Side-chain swaps in a nanobody designed against a Bacillaceae HPr domain-containing protein

Target, an HPr domain-containing protein from Bacillaceae: MVLKTIQLNRKSGLDSRAINQLVQVTSQFESDIYLTYNGHKVNCKSIMGVLSLAIPNNAEISLEASGSDDREALKQLIETIETLN

Starting nanobody, numbered sequentially along the chain: QVQLVESGGGLVQAGDSLRLSCAASGRTFSDYAMGWFRQALGKEREFVAVINRIDDNTYYTDSVKGRFTISRDNAKNTVYLQMNSLKPEDTAVYYCARAAFRGVIIIEGDDDDWYWGQGTQVTVSS

Here is the predicted structure of the unmutated complex.
Amino acid sequence: MVLKTIQLNRKSGLDSRAINQLVQVTSQFESDIYLTYNGHKVNCKSIMGVLSLAIPNNAEISLEASGSDDREALKQLIETIETLN
Amino acid sequence: QVQLVESGGGLVQAGDSLRLSCAASGRTFSDYAMGWFRQALGKEREFVAVINRIDDNTYYTDSVKGRFTISRDNAKNTVYLQMNSLKPEDTAVYYCARAAFRGVIIIEGDDDDWYWGQGTQVTVSS
């Protein structure tokens, strides 16, 4: 299991377009991937789950992955978040 | 390449103040968040403070709020940590760090998430 706590420093929040791209990336991995914001934990492979959090551009979030490819999944997810802005 | 050089550590008494400085090389300073971490003997390195590049917003771990202040001087490529009302539990090696990413600042993660300085020892006696 890999866990990272992240302070976002983006130009914009995670909107539906950004979330679609994140879910496309996370869906490629076997690992279970979860995102927590304000104490609410959602499946990071669920567009509606992540959308429901309304994550602003300066949010503090936690990302966790558990599975055989968990480290690579989290690495790729973080790189995707970085490039989207 | 980024190079980070800390200074200002030392031995002080509880209640004293210290100011740490970190000189950063290259153009990457103003493009990225800068932070301070600390590692007490026998413990994992922990987040202390970060100063954001976009709006100079600052974030602190709870145990230092109101006592520590992070600031930066882009003209000098330098970040500072003003430490007031020091306590013995603040004793640690303090590391200056530059975030690896611009839009994602990893407060709890792996060593690869930051570029690290060599560290400077701060010892607070009771």
């Amino acid at each position: 299991m890999v866990l990272k706590t992240i302070q976002l420093n983006r130009k914009s929040g995670l909107d539906s377009r950004a979330i679609n791209q994140l879910v496309q990336v996370t869906s490629q991995f076997e690992s279970d991937i979860y995102l927590t914001y304000n104490g609410h934990k959602v499946n990071c492979k669920s567009i509606m789950g992540v959308l429901s959090l309304a994550i602003p551009n300066n949010a503090e979030i936690s990302l966790e992955a558990s599975g055989s490819d968990d480290r690579e999944a989290l690495k790729q997810l973080i790189e995707t978040i970085e490039t989207l802005n | 390449q980024v190079q980070l050089v800390e200074s200002g550590g030392g031995l002080v008494q509880a209640g004293d103040s210290l100011r740490l400085s970190c000189a950063a090389s290259g153009r990457t300073f103003s493009d990225y968040a800068m932070g301070w971490f600390r590692q007490a003997l026998g413990k994992e390195r922990e987040f202390v403070a970060v100063i954001n590049r976009i709006d100079d917003n600052t974030y602190y771990t709870d145990s230092v709020k109101g006592r520590f202040t992070i600031s930066r001087d882009n003209a000098k490529n330098t970040v500072y940590l003003q430490m007031n009302s020091l306590k013995p539990e603040d004793t640690a090696v303090y590391y200056c760090a530059r975030a690896a990413f611009r839009g994602v600042i990893i407060i709890e993660g792996d060593d690869d998430d930051w570029y690290w300085g060599q560290g400077t020892q701060v010892t607070v006696s009771s």

All structures and binding outcomes here are predictions from modeled interfaces, not measurements.

1. The first variant carries G103N in the binder's CDR3. As far as binding the target goes, this swap is predicted to be beneficial. Gly103 makes backbone hydrogen bonds to target Asn9, in a loop, and Glu82, in a helix. Asn103 keeps these, packs against Glu82 and hydrogen-bonds to its backbone. The added polar side chain probably ties CDR3 more firmly to the helix. This variant becomes the running best.

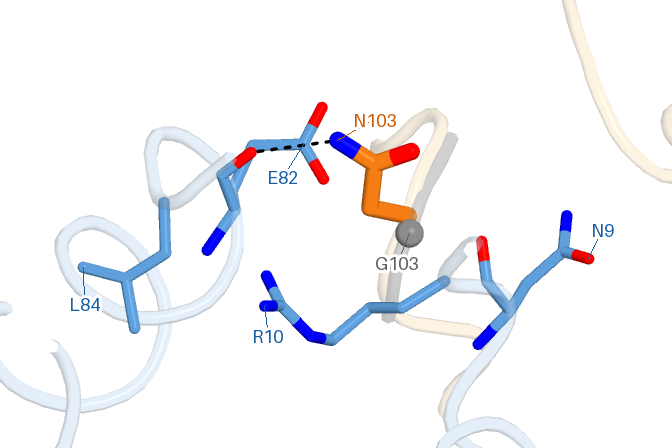
G103N near target Asn9, Arg10 and Glu82, with the old side chain in gray, the new in orange and target residues in blue. Each close-up shows one of several predicted models, with close polar atoms joined by dashes; the text follows the consensus of the predictions, so the two can differ.

2. Taken together, R102Y and I105L in CDR3 appear binding-neutral in the model. Tyr102 retains the backbone bond to target Glu82 but loses the one to Asn9. Leu105 still pairs with and rests against target Gln7, though it no longer touches Asn9. New hydrogen bonds from binder Arg53 to Asn9 and binder Tyr59 to Gln7 may offset the losses. The running best is unchanged.

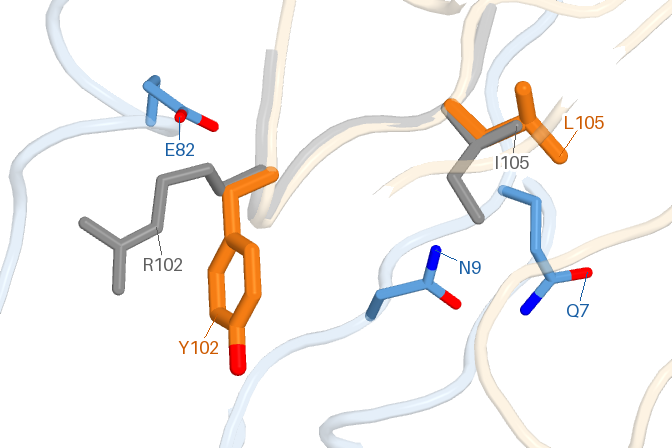
I105L and R102Y with target Gln7, Asn9 and Glu82.

3. Put simply, G109R in CDR3 is predicted to make this binder stick much less tightly. Gly109 only grazes target Lys4, and the variant has no reliable bound structure. Arginine may be repelled by that lysine, or the loop may need glycine's flexibility. The swap is dropped.

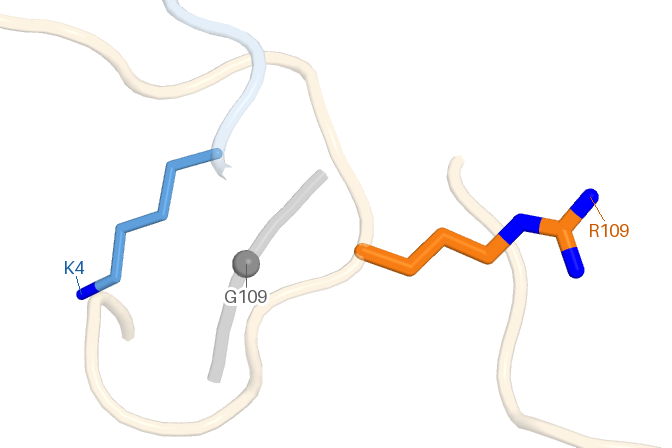
G109R near target Lys4, with the variant laid onto the earlier design's pose.

4. For predicted binding, the CDR2 swaps I54T and Y59H are neutral. Ile54 lies against target Lys11 and Tyr59 against Gln7, whereas neither smaller replacement stays in contact. These interactions seem to contribute little at this stage. Neither swap is kept.

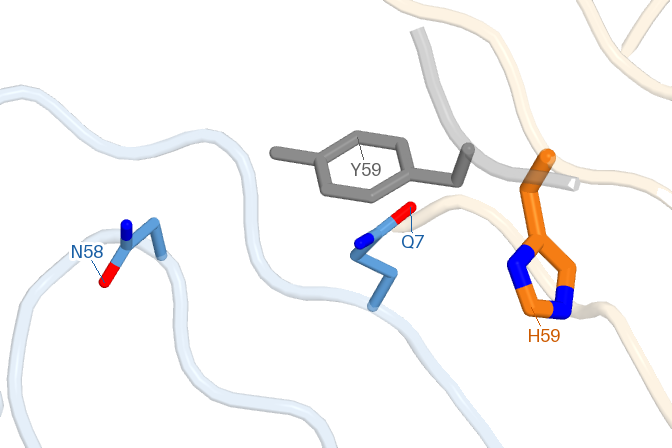
Y59H with target Gln7 and Asn58.

5. In combination, N52Q in CDR2 with N103D and D113T in CDR3 appears to disfavor modeled binding. Gln52 preserves the contacts with target Asn9. Asp103 packs against target Asn9 and Arg10, but loses the bond to the backbone of Glu82 and brings a negative charge near that acidic residue. Thr113 gives up a salt bridge to target Lys4. Either charge change could be responsible, and the running best stands.

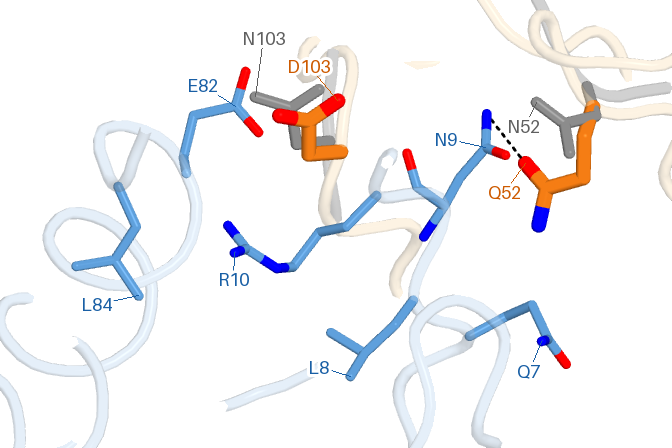
N103D and N52Q with target Asn9, Arg10 and Glu82.

6. F101S, N103S and V104L, all in CDR3, are expected to make the binder stick far less tightly. In the running best, Phe101 covers target Ile78 and Glu82, Asn103 links Asn9 to Glu82, and Val104 nestles among Ile6, Ile81 and Glu82. The variant cannot be placed reliably on the target. Loss of the ring or crowding by leucine is plausible, but no swap is isolated. All are discarded.

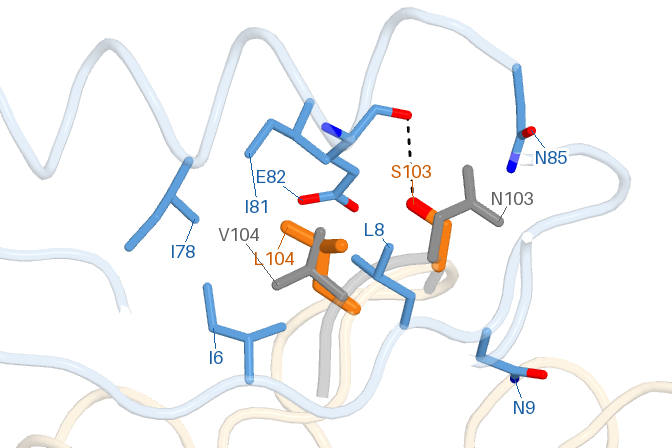
V104L and N103S with target Ile6, Asn9, Ile81 and Glu82.

7. As far as predicted binding goes, F101N with I106N in CDR3 is strongly detrimental. Phe101 and Ile106 both contact target Ile78, and Ile106 also reaches Lys4 and Ile6 on the strand. No dependable complex emerges, probably because polar amides are poor cover for this hydrophobic patch between strand and helix. The pair is set aside.

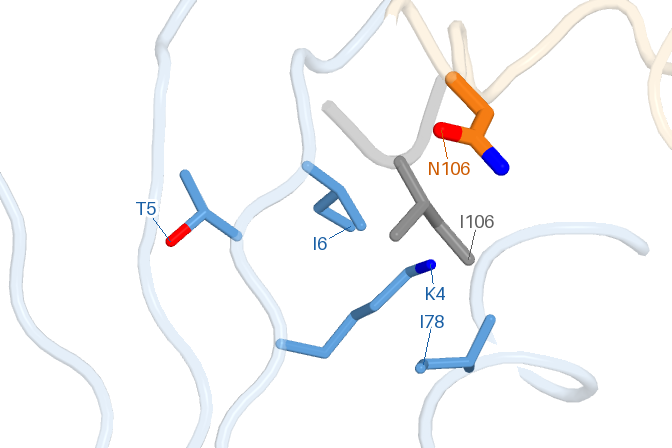
I106N with target Lys4, Ile6 and Ile78.

8. Taken as a pair, I54R in CDR2 and E108I in CDR3 appear to leave computed binding about the same. Arg54 replaces packing against target Lys11 with a nearby like charge. Ile108 loses the side-chain hydrogen bond to target Thr5 but keeps the packing and backbone pairing, which may be enough here. The running best does not change.

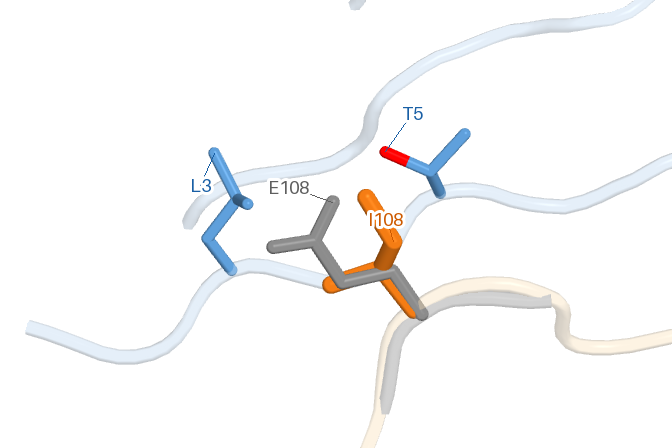
E108I with target Leu3 and Thr5.

9. N57R in CDR2 and F101Y in CDR3 are predicted to make the binder stick more tightly. Asn57 has no lasting contact, and Arg57 merely brushes target Asn58. Tyr101 sits on target Ile78 and Glu82 just as phenylalanine does. The contacts do not explain the gain or assign it to either swap. Both enter the running best.

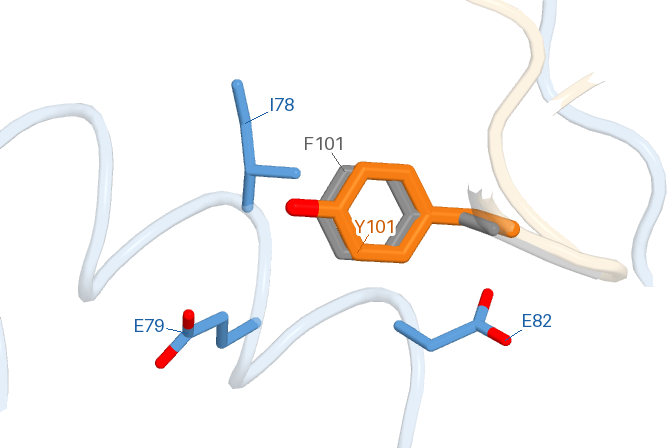
F101Y with target Ile78, Glu79 and Glu82.

10. In terms of modeled binding, I105T with I107F in CDR3 is beneficial. Thr105 keeps its backbone pairing with target Gln7 but stops packing against Gln7 and Asn9. Phe107 keeps its pairing with target Thr5 and now lies across Thr5 and Gln7, so the ring may cover strand surface that the smaller threonine frees. Binder Arg53 and Tyr59 gain hydrogen bonds and Tyr101 reaches target Glu79, although binder Arg102, Glu108 and Asp110 lose some polar contacts. Both swaps are carried forward.

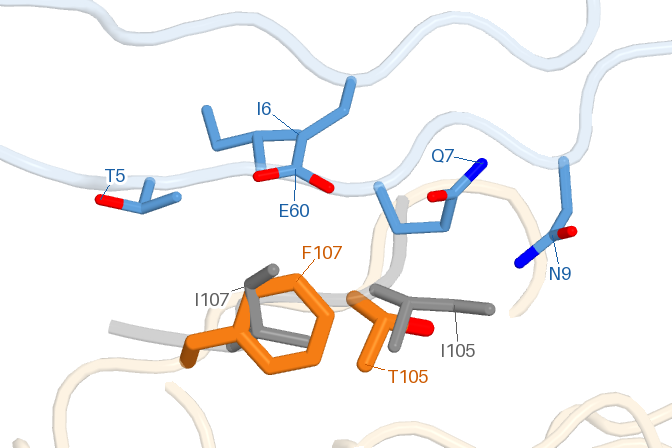
I105T and I107F with target Thr5, Gln7, Asn9 and Glu60.

11. Together, N103G and E108I in CDR3 appear to disfavor predicted binding strongly. Gly103 forfeits the side-chain contacts with target Glu82, undoing the first variant's swap. Ile108 pairs with the backbone of target Thr5 but loses glutamate's hydrogen bonds there and its packing against Lys4. Since E108I was tolerated in variant 8, position 103 is the likelier cause, though the background has since changed. Neither swap is retained.

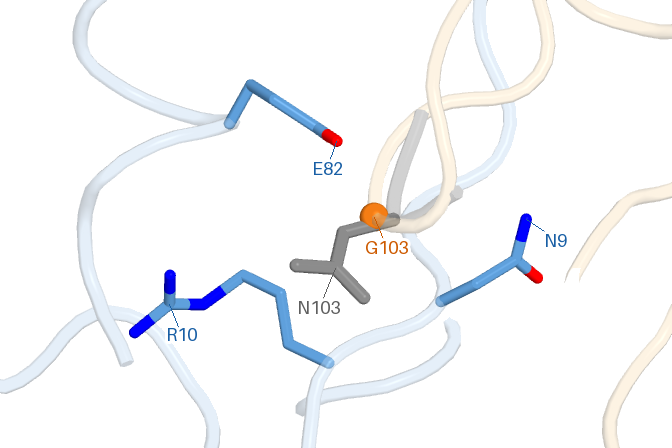
N103G with target Asn9, Arg10 and Glu82.

12. Put simply, N52Y in CDR2 and E108T in CDR3 make the binder stick less tightly in the model. Tyr52 trades a hydrogen bond to target Asn9 for packing against Gln7, while binder Tyr59 loses its hold on Gln7, perhaps displaced by the new ring. Thr108 touches target Lys4 but no longer engages Thr5. The running best stays.

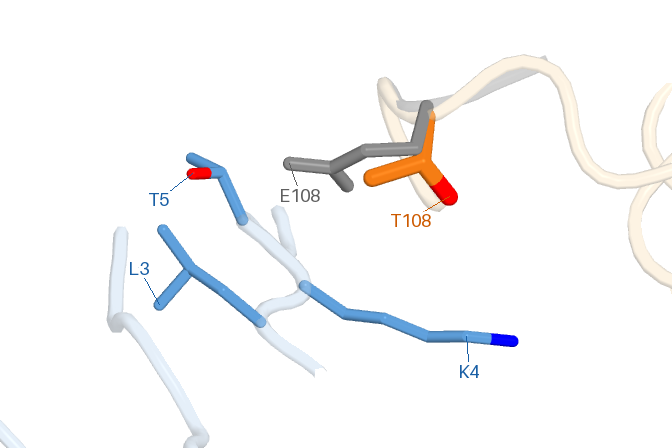
E108T with target Leu3, Lys4 and Thr5.

13. As far as binding goes, E108Q, D110W and D113Y in CDR3 are predicted to be highly detrimental. Gln108 keeps only a bond to the backbone of target Thr5. Trp110 and Tyr113 abandon the aspartates' salt bridges to target Lys4 and find no stable contact. Binder Asp112 takes up a bridge to Lys4, but this apparently cannot make up for the lost acidic groups. The variant is dropped.

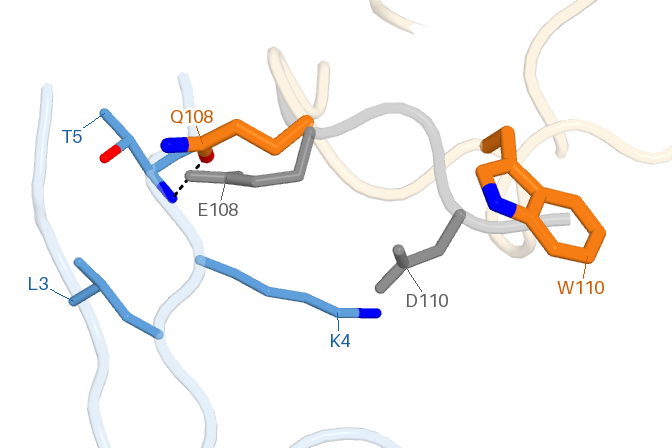
E108Q and D110W with target Leu3, Lys4 and Thr5.

14. Taken together, N52K in CDR2 with D112L and D113Y in CDR3 appears to disfavor modeled binding sharply. The swaps remove Asn52's hydrogen bond to target Asn9, Asp112's glancing contact with Lys75 and Asp113's salt bridge to Lys4. The binding mode becomes uncertain. All three make the binder more positive, which probably suits this lysine-bearing surface poorly. None is kept.

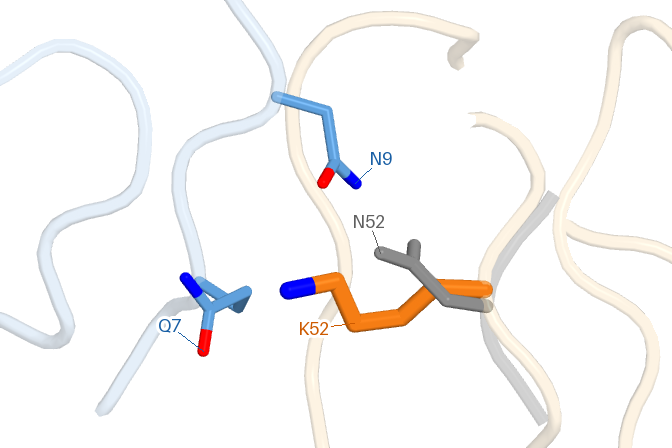
N52K with target Gln7 and Asn9.

15. R102Y and F107L in CDR3 are expected to make the binder stick less tightly. Tyr102 makes the same backbone bond to target Glu82 as arginine. Leu107 keeps its backbone pairing and its contact with target Gln7 but no longer covers Thr5. Binder Tyr101 also loses target Glu79, and binder Glu108 loses Lys4. With R102Y tolerated in variant 2, the missing ring at 107 is the more probable cause. The running best holds.

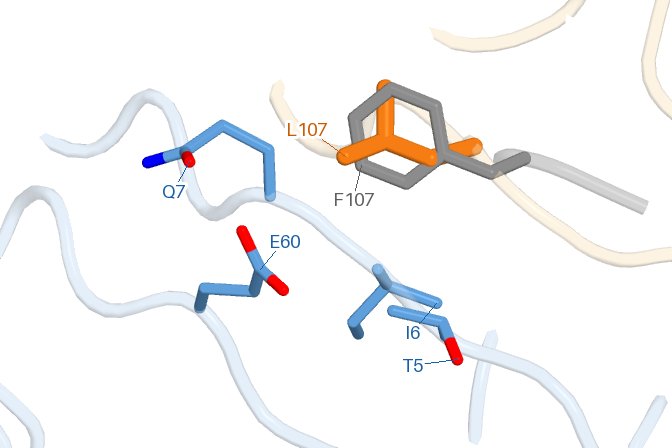
F107L with target Thr5, Gln7 and Glu60.

16. For predicted binding, N52S in CDR2 with N103S and T105F in CDR3 is beneficial. Ser52 gives up the hydrogen bond to target Asn9. Ser103 keeps its backbone bonds, adds a hydroxyl bond to target Glu82 and touches Arg10. Phe105 restores packing against target Gln7. Binder Phe107 extends to target Glu60, and Val104 shifts from Ile81 to Leu8. Better strand coverage and the hydroxyl bond may both help, and N103S alone is unlikely to explain variant 6. This becomes the running best.

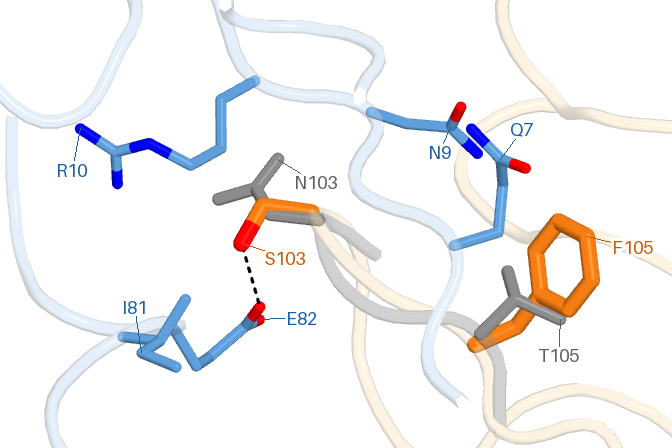
N103S and T105F with target Gln7, Asn9, Arg10 and Glu82.

17. As a pair, Y101E and F105Q in CDR3 appear to disfavor computed binding heavily. Tyr101 rests on target Ile78, Glu79 and Glu82, and Phe105 on Gln7. With both rings gone, no trustworthy complex is obtained. Position 105 has accepted polar threonine, so suspicion falls mainly on Glu101, an acid facing an acidic helix. Both swaps are discarded.

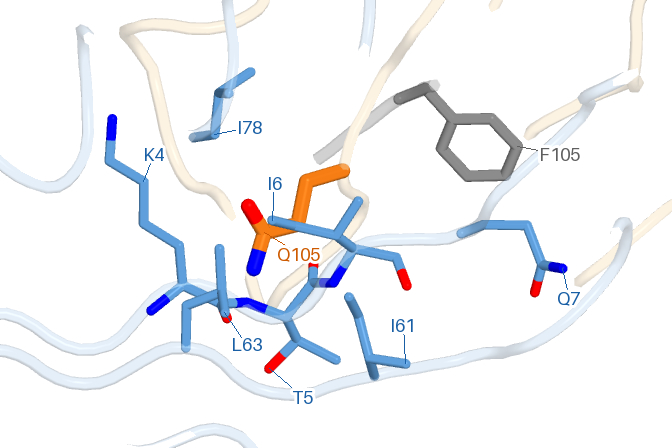
F105Q with target Ile6 and Gln7, with the variant laid onto the earlier design's pose.

18. Put simply, V104A, F107R and E108K in CDR3 are predicted to make the binder stick much less tightly. Ala104 keeps target Leu8 but loses Ile6. Arg107 forms a salt bridge with target Glu60 yet stops packing against Thr5. Lys108 retains only backbone pairing with Thr5 and introduces positive charge near target Lys4. The new bridge apparently cannot repay the lost packing and hydrogen bonds, and the variant is not kept.

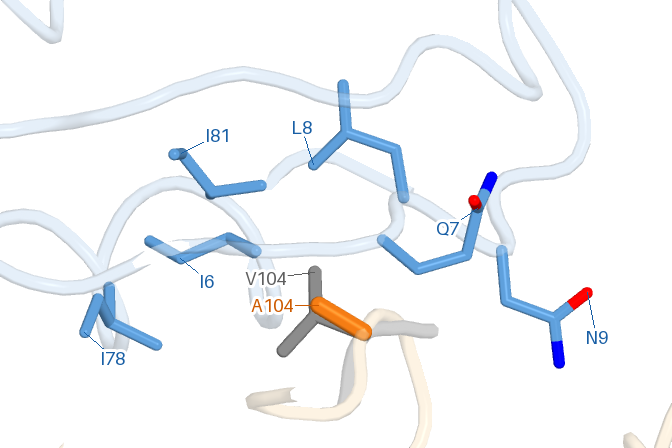
V104A with target Ile6, Leu8 and Ile81.

The best design overall is variant 16, which differs from the start by N52S, N57R, F101Y, G103S, I105F and I107F. It has a confidently modeled interface and is predicted to bind far better than the starting nanobody.

Final design: QVQLVESGGGLVQAGDSLRLSCAASGRTFSDYAMGWFRQALGKEREFVAVISRIDDRTYYTDSVKGRFTISRDNAKNTVYLQMNSLKPEDTAVYYCARAAYRSVFIFEGDDDDWYWGQGTQVTVSS

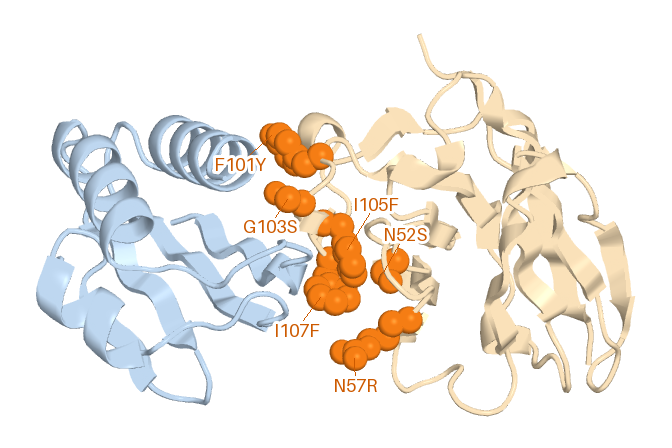
The final complex, with the target in pale blue, the binder in pale orange and side chains that differ from the start as orange spheres.

The predictions favor a CDR3 that pairs backbone to backbone with target Thr5, Gln7 and Asn9, through binder positions 107, 105 and 103, while also covering the neighboring helix. On the binder, they favor an aromatic ring at 101 over target Ile78 and Glu82, and a small, uncharged hydrogen-bonding residue, serine or asparagine, at 103. Val104 and Ile106 supply hydrophobic contact between strand and helix. Phenylalanines at 105 and 107 cover the strand, with 105 the more tolerant position. Glu108 and the aspartates that follow, notably Asp113, suit target Thr5 and Lys4. Position 102 works through its backbone, and CDR2 appears secondary.

The predictions argue against small or polar replacements for the ring at 101 and the hydrophobic residues at 104 and 106, negative charge beside target Glu82, and positive charge or loss of acidic residues near target Lys4. Most of these preferences are inferred from combined swaps; only the gain from G103N and the large loss from G109R are isolated.